A lysine on a strand of the target, a DUF1349 domain-containing protein from Glycomyces, offers a positive charge at a site made largely of loops rich in glycine, alanine and proline. The binder facing it is an 84-residue minibinder with two helices.

Target sequence: MTVNIPALPFPLAWEGAVEPPKWRVTDAGLEATATGGTDWYVYAPAPATHAPANGARLLGVPPEGDWQFSARITVGFNGKYDAGTLFLLADDTHWSKLCFEYSPDEQGMVVSVVTRGVSDDANAWNVDGDSVWMRVSRIGEGFAFHASSDGQRWEFVRCFGFGVDAPIKAGFGVQAPEGQGCEVQFTDITFKPETLQDLRNGS

Starting binder sequence: GPLEEFLRRVSKGLANYQEQMKKLMELLKEVLKKLEKDPKNAKKYKKQAKQVLEAMEYLMKQFVIFVESNFNVYLEDLAEEAAQ

Structure prediction before any mutation:
């Protein structure tokens, strides 16, 4: 089933084993309920054994070339690791998510995961409140992650590439790995066919 | 209706769970075969087998939460219908 979000120039579809039990496209963006017991992660010390692969992902194929894809993510946190994410997928072993995630210290946090066979997991910083802006930029064959407290000044999180020759899907993810579920909203959704020129000056 | 959606979601989640558990069972078989064939590396293979068993336990816990979460959605949907 095709999902059209007005701010995005490409159609999306729910991909993966589990679609959210409730979701809708609104004038403000996208709302989705993460089902409890859902995640995407490949534990680096034991990748063959700890690889949950049932998180809900709404993905599509962006236009070719460089671009910037951003949204404000609001999460009704209920349990550890509840998150809303911007998600990139090259293939089953090469994917990435930029997460607004509930930490074990019961605070929302900017977290990134880059998976190239195993997941390279990194905490960035704590977020005050229940929302944060997040951005994925495509720059040639690579990607950059940023987050913002106001949607105007963008703080650098990481830069990476997958190193594979596969079409990239981009979109959203929702998860509630250990809790009973959470509500996630993606608002202020923006897509620009532009090359980010500087990773570190706040643009 | 609510019951049909609940059963549909749980059925999809069960299929995913079964596929993942099957992969872990095959991995456990391979580790145990290595333990039998190469006893001088027994410590390594025993550790690997323990990791697989821990992963099976984690997967089972996640699936129970998943079913409970969907059951709660089903109950909410029933309450909404009863209020209409």
């Amino acid at each position: 089933m095709t999902v059209n979000i007005p701010a995005l120039p490409f159609p999306l579809a729910w991909e993966g084993a589990v679609e959210p039990p409730k979701w809708r496209v609104t004038d403000a963006g996208l709302e989705a309920t993460a089902t409890g017991g859902t995640d995407w992660y490949v534990y680096a010390p034991a990748p063959a054994t700890h690889a949950p692969a049932n998180g809900a992902r709404l993905l599509g194929v962006p236009p070719e070339g460089d671009w910037q894809f951003s949204a404000r993510i609001t999460v009704g946190f209920n349990g550890k690791y509840d998150a809303g994410t911007l998600f990139l997928l090259a293939d089953d072993t090469h994917w990435s998510k930029l997460c607004f995630e509930y930490s074990p210290d019961e605070q929302g946090m900017v977290v990134s995961v880059v998976t190239r066979g195993v997941s390279d997991d990194a905490n960035a910083w704590n977020v005050d409140g229940d929302s944060v802006w997040m951005r994925v930029s495509r720059i040639g064959e690579g990607f950059a992650f940023h987050a913002s407290s106001d949607g105007q000044r963008w703080e650098f999180v990481r830069c990476f590439g997958f190193g594979v020759d596969a079409p990239i899907k981009a979109g959203f993810g929702v998860q509630a790995p250990e809790g009973q579920g959470c509500e996630v909203q993606f608002t202020d959704i923006t897509f620009k066919p532009e090359t980010l020129q500087d990773l570190r000056n706040g643009s | 209706g609510p019951l049909e959606e609940f059963l549909r979601r749980v059925s999809k989640g069960l299929a995913n769970y079964q596929e993942q558990m099957k992969k872990l069972m095959e991995l456990l078989k391979e580790v145990l075969k290595k333990l039998e064939k190469d006893p001088k590396n027994a410590k390594k293979y025993k550790k690997q087998a323990k990791q697989v068993l821990e992963a099976m336990e984690y997967l089972m816990k996640q699936f129970v939460i998943f079913v409970e979460s969907n059951f709660n959605v089903y109950l909410e949907d029933l309450a909404e219908e009863a209020a209409q």

Every structure and outcome here reflects how a computation sees the interface, and none comes from an experiment.

At the start, the binder's second helix lays I65, F66 and S69 across target residues T35 to T38, while its E76, D77 and E80 pair with that lysine, K22. The first helix reaches target P21, A17, A48 and T49. Each mutant is made from, and compared with, the best design so far, called the reference.

## Mutant 1: Q62→R

With Q62→R, predicted binding is stronger. The glutamine, on the second helix, rests against target G37. Arginine instead hydrogen-bonds to the G37 backbone and reaches target P52. Its long side chain ends in hydrogen-bond donors, which plausibly suits a loop with exposed backbone. Binder R8 also gains a salt bridge to target E19, and binder R9 bonds to the backbone of E19 and P20. This mutant becomes the reference.

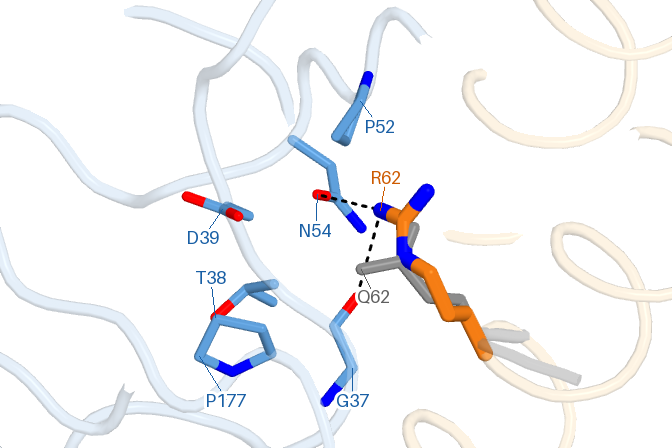
Q62→R near target G37, D39, P52 and P177, with the old side chain in gray, the new one in orange and target residues in blue. The close-ups each come from a single predicted structure, whose polar contacts are dashed; the discussion ignores those that don't recur across predictions.

## Mutant 2: N16→H

N16→H leaves predicted affinity about the same. On the first helix, asparagine touches target A17 and hydrogen-bonds to the backbone of A53. Histidine gives up that bond but lies against A17, A53 and N54, apparently an even trade. The newly gained contacts of binder R8 and R9 also vanish, so losing them need not harm a design. The reference stays.

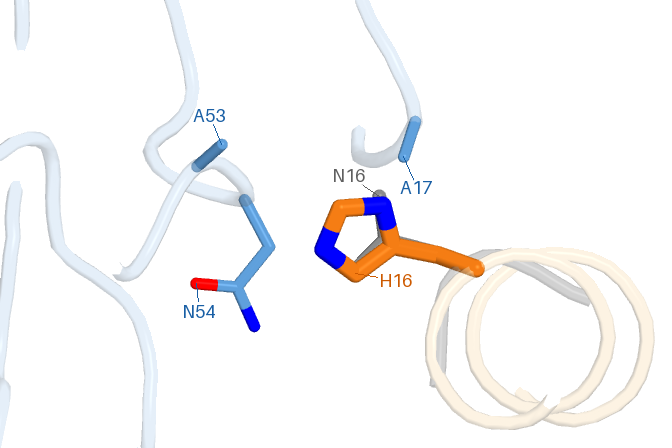
N16→H beside target A17, A53 and N54.

## Mutant 3: S69→N

The S69→N mutant is predicted to bind far worse. Serine, on the second helix, hydrogen-bonds to the backbone of target G36 and Q180. Asparagine keeps those bonds and presses against T35 and G36, but binder E68 loses its bond to target Q180, and binder D77 its salt bridge to K22. The larger side chain may shift the helix enough to disturb its neighbours. Serine is retained.

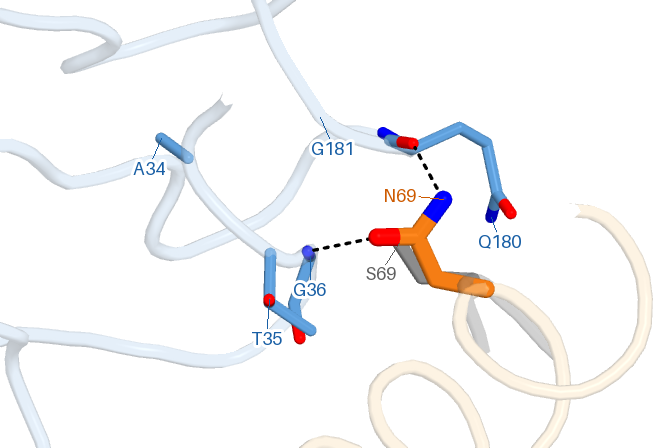
S69→N among target T35, G36, Q180 and G181.

## Mutant 4: Q51→R/F66→R

Q51→R/F66→R is strongly disfavored by the calculation. Both positions are on the second helix. Q51 only grazes target T49, and arginine there finds no lasting partner. F66 lies on target V18, T35 and T38, of which arginine keeps only V18. Trading a ring for a charge on these methyl-bearing side chains is the likelier cause, although the pair cannot separate the two effects. Neither is kept.

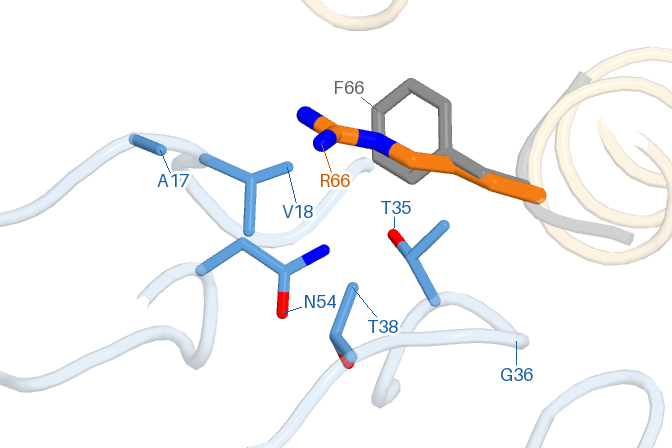
F66→R with target V18, T35 and T38.

## Mutant 5: L24→R

Predicted affinity decreases with L24→R. Leucine on the first helix sits against target T49, whereas arginine merely skims the loop from A48 to A51. Binder R9 also loses hydrogen bonds to target E19, P20 and T35. A compact nonpolar group probably fits the threonine's methyl better than a long charged one, and L24 stays.

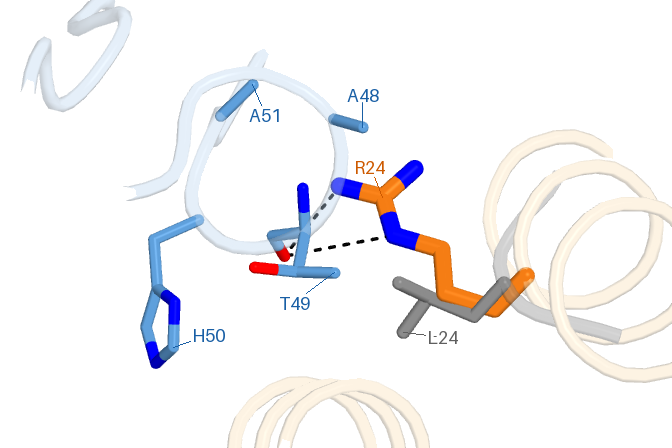
L24→R along target A48, T49, H50 and A51.

## Mutant 6: F66→S

F66→S makes predicted binding weaker. Serine is too short to cover target V18, T35 and T38 as the ring does, and only brushes T35 and G36. This replacement isolates position 66 and, in agreement with the arginine mutant, suggests that the patch needs nonpolar bulk. The reference keeps phenylalanine.

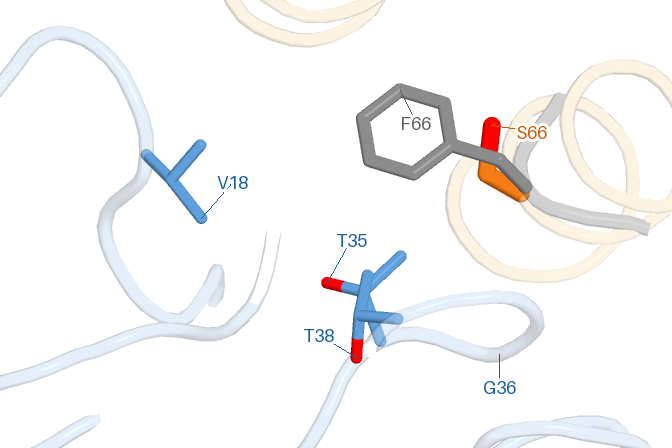
F66→S facing target V18, T35, G36 and T38.

## Mutant 7: R9→Y/N72→F

The calculation disfavors R9→Y/N72→F. R9, on the first helix, touches target V18 and P21, forms a salt bridge with E19, and hydrogen-bonds to T35 and the backbone of E19 and P20. Tyrosine lies against P20 and P21 and bonds to their backbone, but cannot pair charges. Binder K12 loses its own salt bridge to E19, although binder Y17 gains bonds to target G37 and N54.

On the second helix, F72 gives up asparagine's light contact with target Q180. The lost charge pairing may matter, but either replacement could be responsible, and both are dropped.

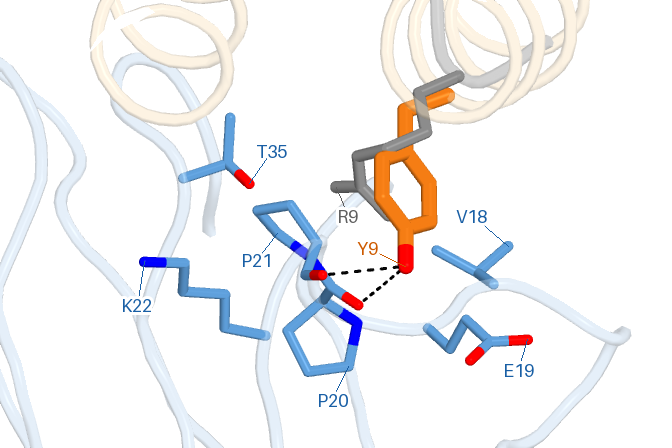
R9→Y near target V18, E19, P20, P21 and T35.

## Mutant 8: N72→W/E80→D

For N72→W/E80→D, predicted binding is essentially unchanged. Tryptophan, like asparagine, only grazes target Q180, so position 72 seems to have room for bulk. Near the end of the second helix, the shorter aspartate loses the salt bridge that E80 makes with target K22, suggesting that this pairing is dispensable or offset. Binder R62 meanwhile trades target P52 for a bond to the P177 backbone. The reference stands.

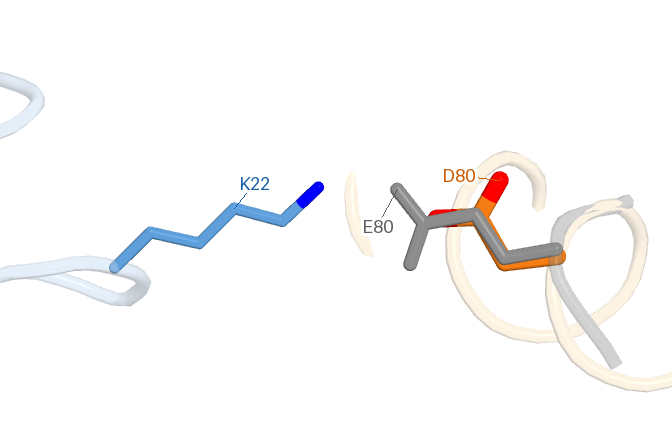
E80→D opposite target K22.

## Mutant 9: E68→P/N72→F

With E68→P/N72→F, predicted affinity decreases sharply. In the reference, E68 hydrogen-bonds to target Q180 and N72 lightly touches it. The mutant cannot be placed reliably on the target, so its contacts are unknown. Proline lacks the backbone hydrogen that a helix needs and could distort this stretch. However, F72 has now appeared in two disfavored pairs and cannot be cleared. Neither is adopted.

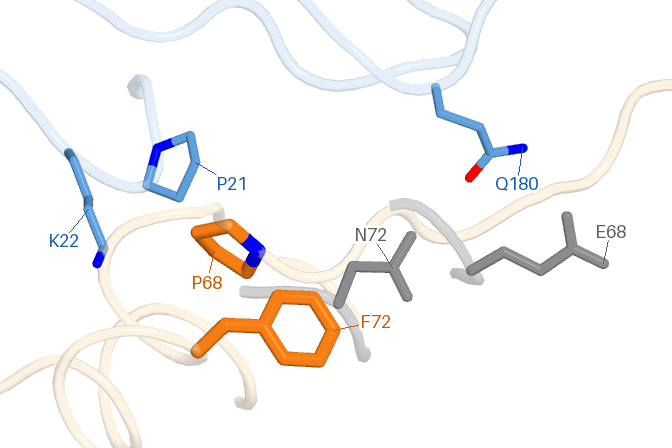
E68→P/N72→F laid onto the reference pose, near target P21, K22 and Q180.

## Mutant 10: N16→F/E30→K

N16→F/E30→K is predicted to bind worse. Phenylalanine settles against target P52, A53 and N54, giving up A17 and the bond to the A53 backbone, while binder Y17 gains bonds to target G37 and N54. Position 30, also on the first helix, has no stable target contact with either charge. Histidine at 16 keeps A17, so leaving that residue may be costly, though an indirect effect of the charge reversal is possible. Both are discarded.

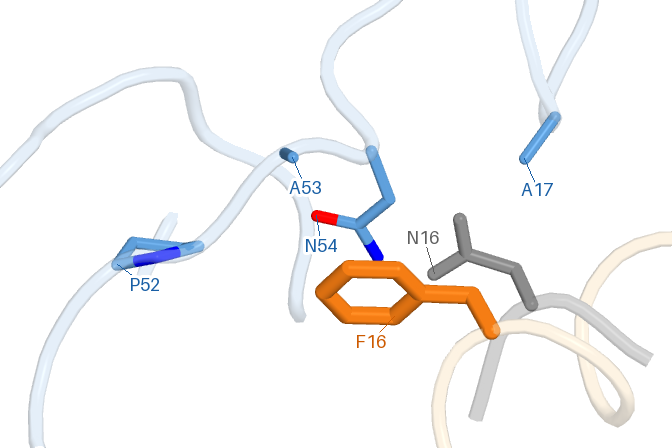
N16→F with target A17, P52, A53 and N54.

## Mutant 11: K12→E/Y58→Q

Predicted binding is weaker with K12→E/Y58→Q. K12 on the first helix forms a salt bridge with target E19, whereas glutamate brings a like charge and only brushes A17 and V18. Y58 on the second helix leans on target H50, a contact that glutamine does not hold. A charge pair and an aromatic contact go together, so their shares of the loss are unknown. The reference is kept.

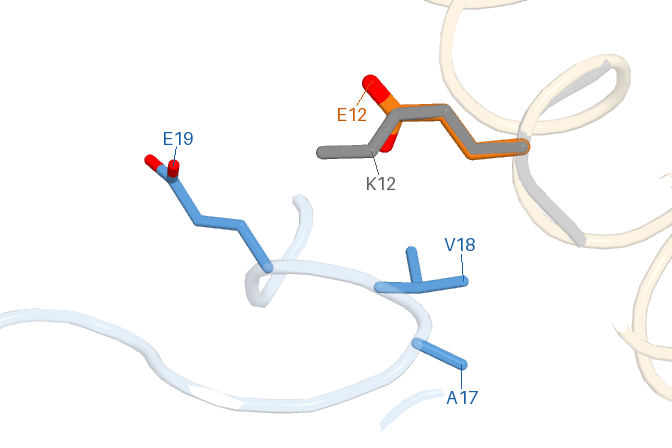
K12→E beside target A17, V18 and E19.

## Mutant 12: D77→S

D77→S yields much weaker predicted binding. Aspartate on the second helix forms a salt bridge with target K22, and with neutral serine the calculation finds no trustworthy arrangement of the complex. Since nothing else is replaced, this charge pair probably helps anchor the binder. The milder outcome at E80 suggests that acids sharing a partner need not matter equally. D77 stays.

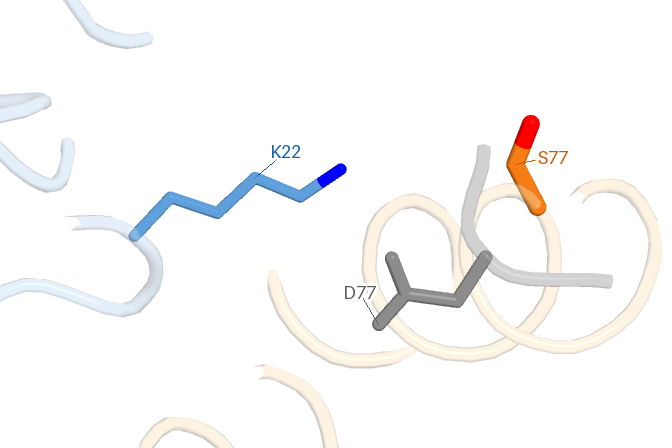
D77→S laid onto the reference pose, next to target K22.

## Mutant 13: N16→D/L27→W

N16→D/L27→W is disfavored by the calculation. Aspartate still touches target A17 but loses the bond to the A53 backbone, perhaps because it lacks asparagine's hydrogen-bond donor. Further along the first helix, tryptophan meets target P47 where leucine meets A48. Either shift could explain the decline, and neither replacement is carried forward.

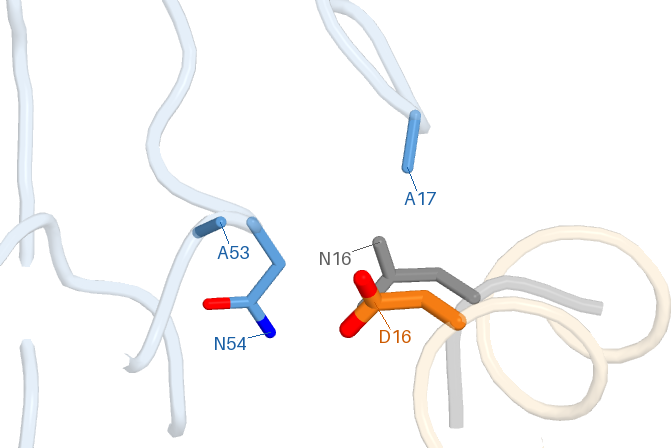
N16→D near target A17, A53 and N54.

## Mutant 14: N16→H/A55→G

Predicted affinity increases with N16→H/A55→G. Histidine again lies against target A17, A53 and N54. On the second helix, alanine rests on target T49, while glycine only skims T49 and H50. Nearby, binder Y58 gains target P52, and binder R62 gains packing against G37 and a bond to the P177 backbone.

Because N16→H alone is neutral, the gain points to G55, by itself or together with histidine. Glycine usually destabilizes a helix, but removing a methyl may let this one settle closer to the loops. The mutant becomes the reference.

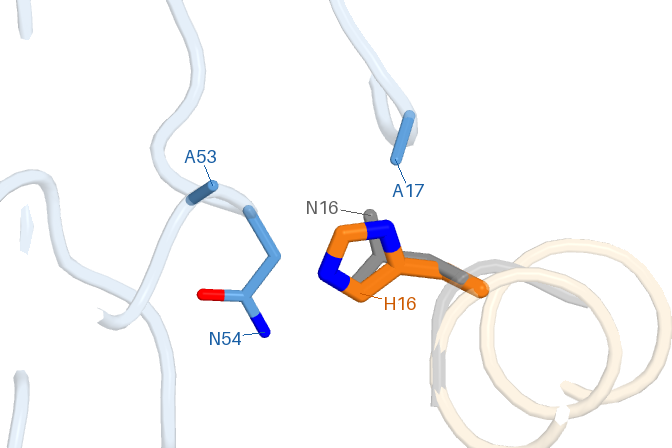
N16→H against target A17, A53 and N54.

## Mutant 15: K12→M/E76→P

K12→M/E76→P is predicted to bind far worse. Methionine firms up lysine's faint contact with target A17, and proline loses glutamate's marginal contact with K22. Binder R9 gains contacts, but binder H16, R62 and F66 lose their packing on target A17, G37 and V18, respectively. Proline may distort the second helix right beside D77, although its effect is not isolated. The reference is unchanged.

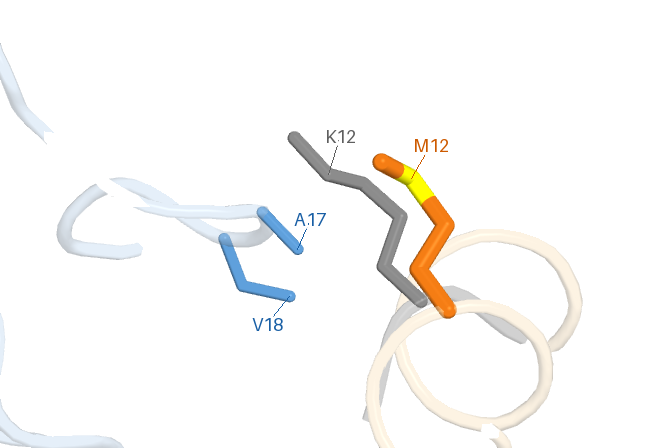
K12→M next to target A17 and V18.

## The resulting design

The best design overall is mutant 14, which carries N16→H/A55→G/Q62→R. Its predicted binding is far stronger than that of the starting design, and its interface is modelled with confidence.

Final binder sequence: GPLEEFLRRVSKGLAHYQEQMKKLMELLKEVLKKLEKDPKNAKKYKKQAKQVLEGMEYLMKRFVIFVESNFNVYLEDLAEEAAQ

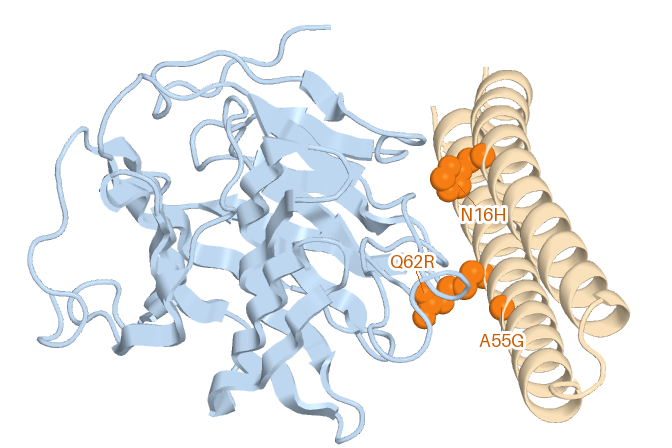
The whole final complex, with the target in pale blue, the binder in pale orange and the side chains that differ from the start as orange spheres.

The predictions favor a binder whose second helix carries most of the interface. They call for an acid at 77 to meet target K22, a small hydrogen-bonding serine at 69 against G36 and Q180, and a large nonpolar ring at 66 over V18, T35 and T38. Arginine is preferred at 62, where it ends up touching target G37 and P177 and forming salt bridges with D39 and E178. Glycine at 55 is favored in the company of histidine at 16, and leucine at 24 suits target T49.

The calculations disfavor removing the charge at binder position 77, enlarging 69, shrinking 66 or putting arginine at 24. With less certainty, since the evidence comes from paired replacements, they also argue against proline within the second helix and against giving up binder R9 or Y58.